# Shaping a minibinder against an FHA domain protein

The target is an FHA domain-containing protein from unclassified Acidobacteriota, and the sequence used here may be just one domain of it. Its binding site consists mostly of loops, with a short stretch of helix and a little strand, and mixes charged, polar and hydrophobic side chains.

Target sequence: MSPDPAAPAATLVAVTVEAKRALGGASAARITRFPFKVGRESRLSAAAEARARESRLGLLPELNDLYLLEPQWSDLMRISREHFTIEYDGRQFWLVDRHSACGTIVGSQQVGGNRRGGRVLLRPGDTIAVGPPYSEYVFRFEVAAAR

Starting minibinder, 94 residues: DDDDRRRDRLVLVLDPDLTIRIINGRGEQVARYRIDPRILARGEFDEQFEVENPVPRHRVRLAMSPNGYDIEVDVRPRNDGDEADVRLRIRRLN

Backbone model:
Amino acid sequence: MSPDPAAPAATLVAVTVEAKRALGGASAARITRFPFKVGRESRLSAAAEARARESRLGLLPELNDLYLLEPQWSDLMRISREHFTIEYDGRQFWLVDRHSACGTIVGSQQVGGNRRGGRVLLRPGDTIAVGPPYSEYVFRFEVAAAR
Amino acid sequence: DDDDRRRDRLVLVLDPDLTIRIINGRGEQVARYRIDPRILARGEFDEQFEVENPVPRHRVRLAMSPNGYDIEVDVRPRNDGDEADVRLRIRRLN
Repeated sequence: MSPDPAAPAATLVAVTVEAKRALGGASAARITRFPFKVGRESRLSAAAEARARESRLGLLPELNDLYLLEPQWSDLMRISREHFTIEYDGRQFWLVDRHSACGTIVGSQQVGGNRRGGRVLLRPGDTIAVGPPYSEYVFRFEVAAAR
Repeated sequence: DDDDRRRDRLVLVLDPDLTIRIINGRGEQVARYRIDPRILARGEFDEQFEVENPVPRHRVRLAMSPNGYDIEVDVRPRNDGDEADVRLRIRRLN
């Protein structure tokens, strides 16, 4: 007997090849809790490894629930280390910007960028383009049907 | 002192393929951005990015009068200096 989580089961599905690469080659990432924190993995390997080690030892909380990868050849990062959260208030989902540098586009609505923050309603089936206009990192937000 | 300040100066270089390179006073590339041509059609672009090879705070500008663009890059260190925010502004000169 284990209680089920109250929150709906949800998934970020990679739409673009670049989003799939950002998931390390996976086609989707399960949303395991709300709030669900998403951000970039650091390329400074010593710092990323140190944070991962300290989190596993319980010394620091995880910066993200999902870490997205950016290619090594890109010097200007489109995904911030603390980019957005997905939140569920018991009725609606929200994408909340974590003062990201480039922001996010949900459907056709831009949220965040230039560290300004903000939030936008997130509906099942919406696309999420992480980064500046014309961002190649496109996901789709999927929610399992309620019972 | 004065030489150290000159060494921290940033230079913006625009390559023929529309790649912006930002070079420090030691000749090291600290950032690179390829301009999406659709952005140039908008007449103004103002976005912020992160880089993991930061330099001291500077503002670097390249104005290209005959072909009509003013490009400005503003670099600000973040966190403990391991990263910086880079704000890239491109404006059409009319």

All structures and outcomes here come from computation rather than experiment. Each variant is made from, and compared with, the best design so far, called the current lead.

## The target's arginines and neighboring loops

Binder R38 has no steady target contact, while binder D85 forms a salt bridge with target R115. How does binding shift, if at all, with R38I and D85G? It is predicted to shift downward, and the variant cannot be placed reliably on the target. Losing the bridge or loosening a strand with glycine could be responsible, but the edits are not separated.

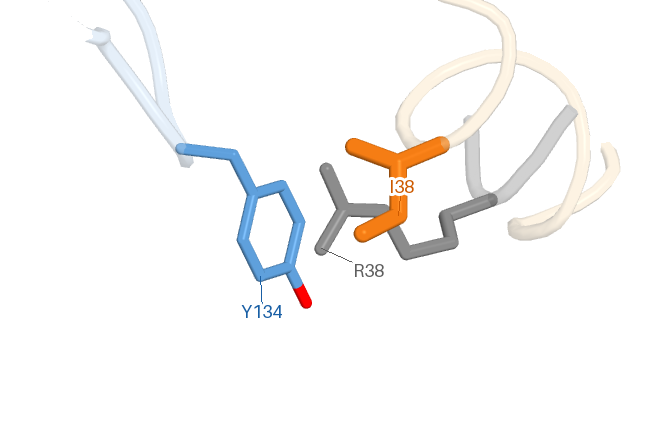
R38I near target Y134, with the old side chain in gray, the new one in orange and target residues in blue. Only one of the repeated predictions is pictured each time, with dashes for its possible hydrogen bonds; the text follows the consensus of the predictions, so the two can differ.

Binder E52, in a loop, bridges to target R40, hydrogen-bonds and packs along S42, R43 and L44, and touches M77. Is binding stronger or weaker with E52N? Neither; the prediction is about equal. N52 has only a hydrogen bond to target R40, suggesting that the glutamate's wider network adds little overall.

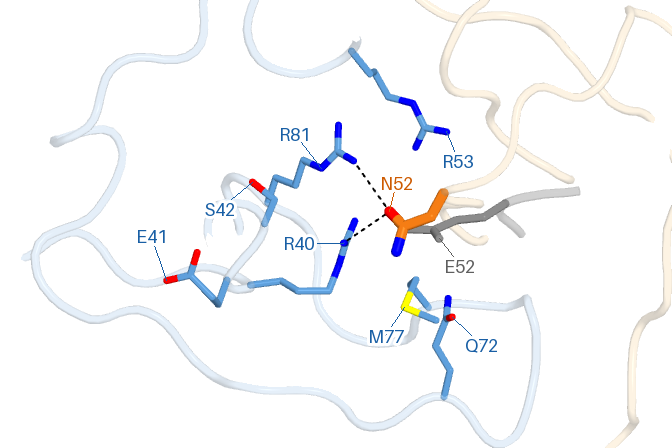
E52N with target R40, S42, M77 and R81.

What happens to binding when R38M replaces the unengaged binder arginine and E52K reverses the charge facing target R40? It likely stays put. M38 finds no steady partner, and K52 rests against target M77 despite the nearby positive R40. Binder I39 gains contact with target Y134 while binder V51 loses target L76, so gains and losses may cancel.

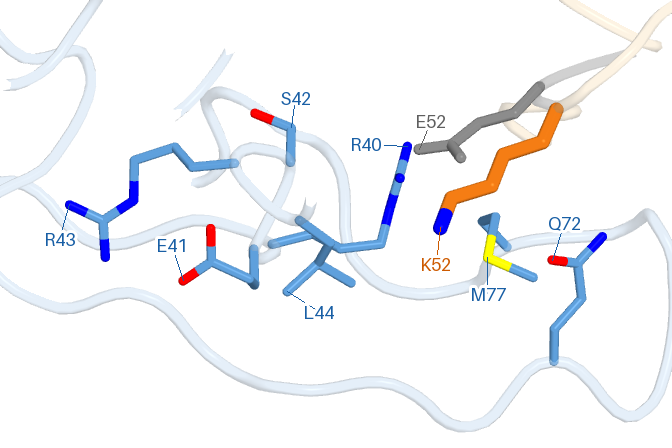
E52K with target R40, R43, L44 and M77.

Binder R78 lies against target R115, positive beside positive. Does R78D weaken the interaction? No, the modelled interaction is essentially unaffected. D78 forms a salt bridge with target R81, and binder I39 reaches target Y134. These favorable-looking contacts do not explain the lack of gain.

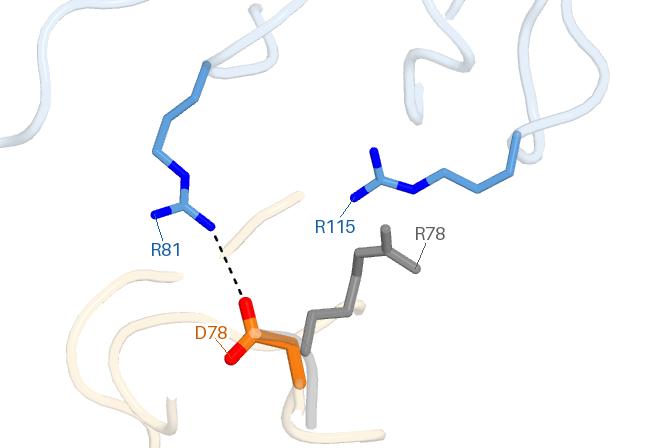
Binder R78D with target R81 and R115.

Binder F49 and V51 share a strand and both touch target L76, with F49 also reaching C102. After F49W and V51L, does binding go down? Yes, predicted binding goes down, and no dependable bound arrangement emerges. One or both larger side chains may crowd this patch.

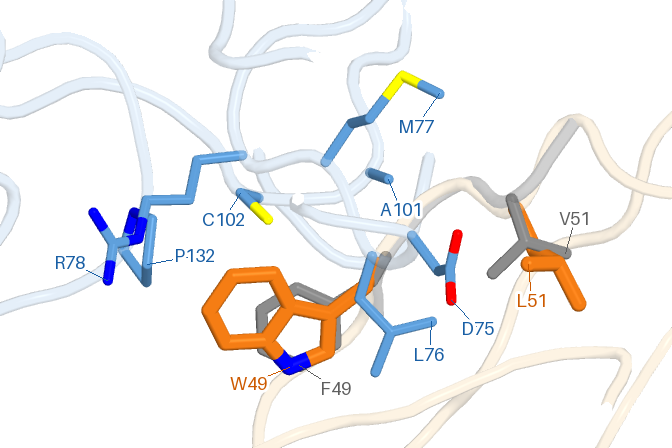
F49W and V51L with target D75, L76, M77 and C102.

E52Q removes the charge that binder E52 offers target R40 while keeping the side chain's length. Is binding enhanced? No, it is computed to be essentially unaltered. Q52 simply leans on target R43, another sign that this salt bridge may be dispensable.

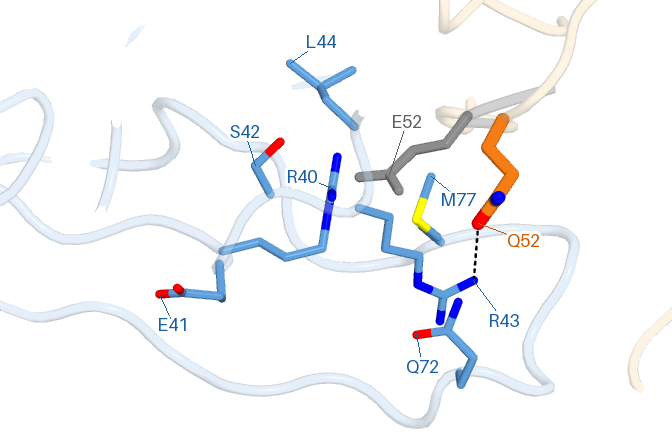
E52Q with target R40, S42, R43 and L44.

R38S changes the binder arginine that lacks a steady partner, and E52T changes the glutamate lying along target R40 and S42 to L44. Which way does binding shift, if at all? Downward, in the prediction, with the binder's placement left uncertain. Since position 52 tolerates asparagine, lysine and glutamine, lost charge is an unlikely cause. Threonine's branching may suit the loop poorly, or serine may unsettle the helix around position 38.

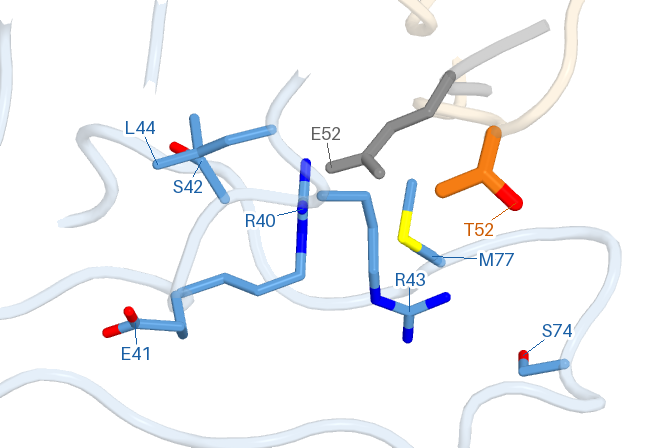
E52T with target R40, S42, L44 and M77.

Binder E47 only grazes target P132 and P133, whereas binder E83 pairs with target R40 and R81. Do E47K and E83R make binding stronger or weaker? Much weaker, by computation, and no trustworthy complex results. Facing target arginines with another arginine plausibly causes repulsion, although E47K may contribute.

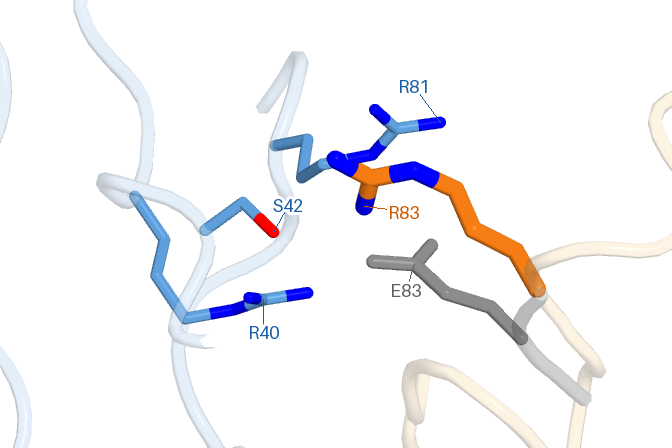
E83R, overlaid on the earlier design's pose, with target R40, S42 and R81.

## The strands along target W73 to R81

Binder R32 hydrogen-bonds to the backbone of target W73 and bridges to D75. Binder E50 bridges to target R40 and R115, hydrogen-bonds to S80 and the R81 backbone, and pairs backbone to backbone with M77. What happens with R32L and E50R? Binding likely falls sharply. The model is too uncertain to show new contacts. Reversing the charge of E50 is the natural suspect, but this pair cannot establish that.

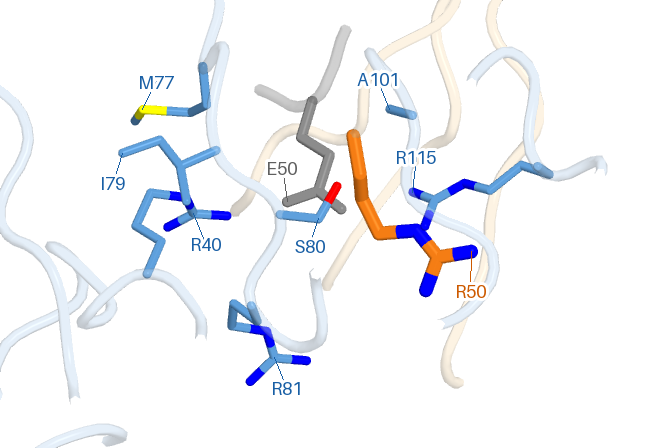
E50R, overlaid on the earlier design's pose, with target R40, S80, R81 and R115.

The current lead is still the starting design, whose V51 touches target L76. Does V51L alone weaken the interaction? No, it is predicted to tighten greatly, and this variant becomes the current lead. L51 contacts target D75 as well as L76, while binder R32 gains packing against target W73 and backbone hydrogen bonding with D75. The longer leucine seems to seat the neighboring strand better against this loop. In hindsight, the loss with F49W and V51L points to the tryptophan, alone or in combination.

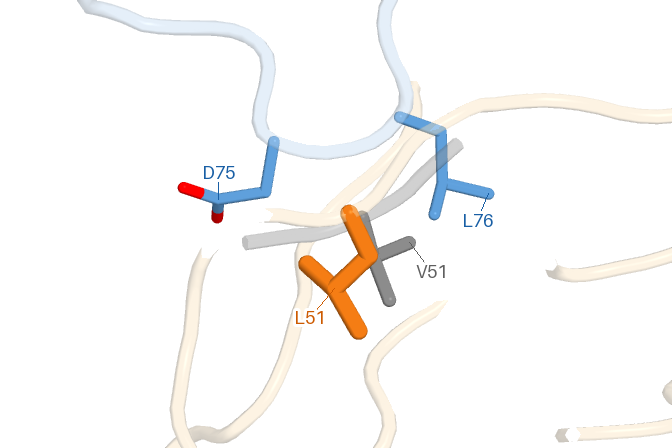
V51L with target D75 and L76.

In this lead, binder R42 touches target Y134, and binder E50 keeps its network around target R40, S80 and R115. After R42F and E50K, does binding go down? Yes, it is expected to drop steeply, and the binder has no reliable placement. A positive charge at position 50 again accompanies a large loss, which suggests repulsion, though R42F could share the blame.

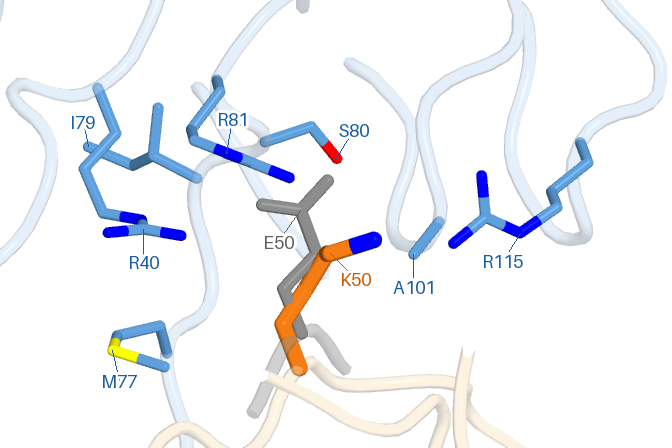
E50K with target R40, S80, R81 and R115.

Binder F49 now nestles among target L76, M77, R78 and C102. Is binding enhanced by F49M? Yes, modelled binding is enhanced, and the edit joins V51L in the current lead. M49 keeps target L76, M77 and R78 but gives up C102. A flexible hydrophobic chain may fit this loop more comfortably than a rigid aromatic ring.

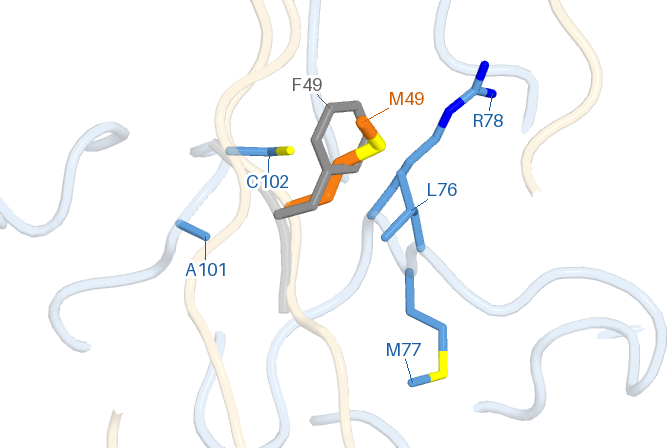
F49M with target L76, M77, R78 and C102.

## The flanks near target L44 and Y134

Binder R26 makes no lasting contact. Binder E52 now bridges to target R40 and R81 and lies along S42 to L44 and M77. How does binding shift, if at all, with R26L and E52D? It is predicted to shift upward, and both edits are carried forward. L26 remains unengaged, while D52 keeps the bridges and a hydrogen bond to the target R43 backbone. Binder D82 gains packing with target A48 and a salt bridge with R51, and binder E83 meets target L44. The shorter acid may draw this flank closer, but neither edit is tested alone.

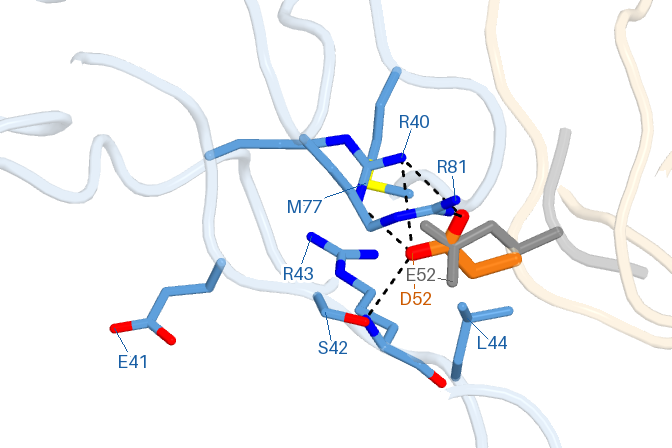
E52D with target R40, R43, L44 and R81.

Binder R42, on a helix, only brushes target Y134 in the current lead. Is binding stronger or weaker with R42M? Neither; it is computed to be about equal, and the edit is not kept. M42 does settle against Y134, but that contact may be too peripheral to matter much.

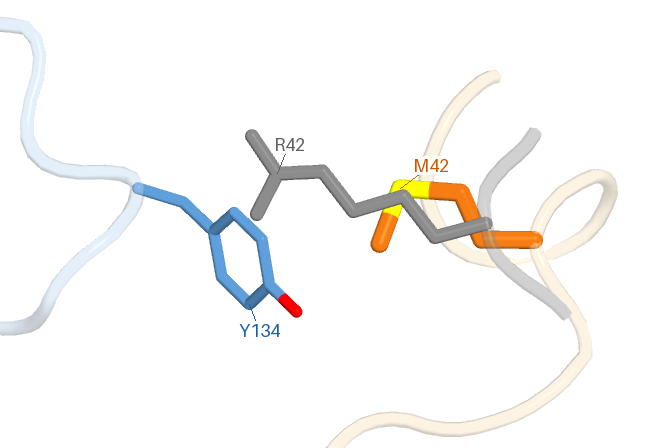
R42M with target Y134.

## The backbone pairings at target M77 and D75

Binder E50 still links target R40, R115, S80 and the backbones of M77 and R81. What happens with E50R alone? Binding likely drops a long way. R50 retains the backbone pairing with target M77 and touches A101, but its salt bridges and other hydrogen bonds disappear. Binder M49 also loses target R78, and binder D52 its bridge to target R81. This edit suffices for a large predicted loss, probably because the arginine-lined site needs an acid.

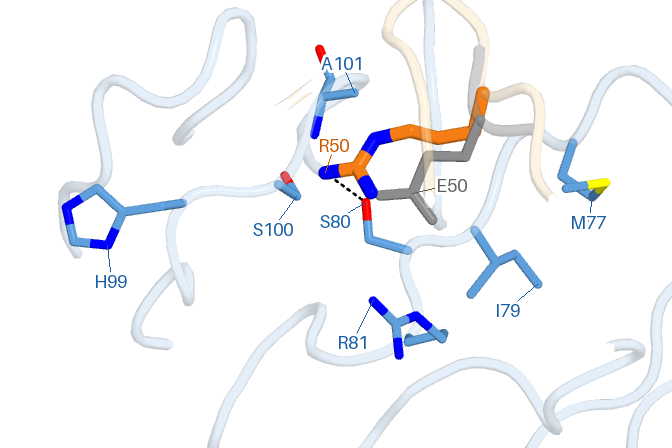
E50R with target M77, S80, R81 and A101.

Binder R32 lies against target W73, hydrogen-bonds to its backbone, and holds target D75 through its own backbone. Does R32L alone weaken the interaction? No, the predicted interaction is essentially unaffected, and the current lead stands. L32 loses W73 but keeps the backbone bonds to D75, which may matter more than the side chain. The earlier loss with R32L and E50R therefore probably comes from E50R.

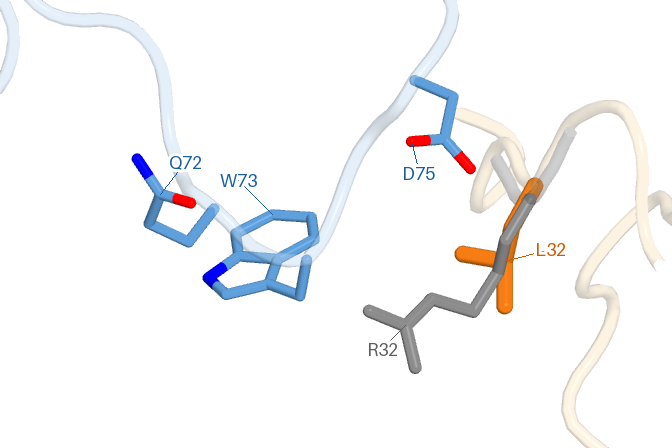
R32L with target Q72, W73 and D75.

## The whole interface

The best design overall carries R26L, F49M, V51L and E52D. It is predicted to bind far better than the start, and its interface is modelled with confidence.

Final sequence: DDDDRRRDRLVLVLDPDLTIRIINGLGEQVARYRIDPRILARGEFDEQMELDNPVPRHRVRLAMSPNGYDIEVDVRPRNDGDEADVRLRIRRLN

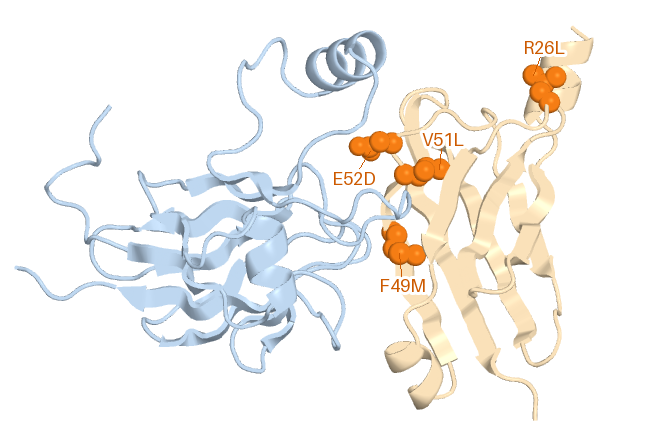
The final complex, with the target in pale blue, the binder in pale orange and side chains that differ from the start as orange spheres.

The predictions favor an interface built on binder positions 49 to 51, lying along the target loop from D75 to R81. Position 50 calls for glutamate, which engages target R40, S80 and R115. On either side, hydrophobic residues cover target L76, with methionine preferred to phenylalanine at 49 and leucine strongly preferred to valine at 51. Binder position 32 appears to contribute mainly through its backbone.

Around this core, the favored design presents acids at 52, 82, 83 and 85 to target arginines. Position 52 accepts several side chains, and the support for D52, E83 and D85 comes only from paired edits. New contacts at binder positions 42 and 78 bring no predicted gain.

Above all, the predictions argue against a positive charge at binder position 50. With less certainty, because the edits come in pairs, they also disfavor tryptophan at 49, E47K with E83R, R38I with D85G, and R38S with E52T.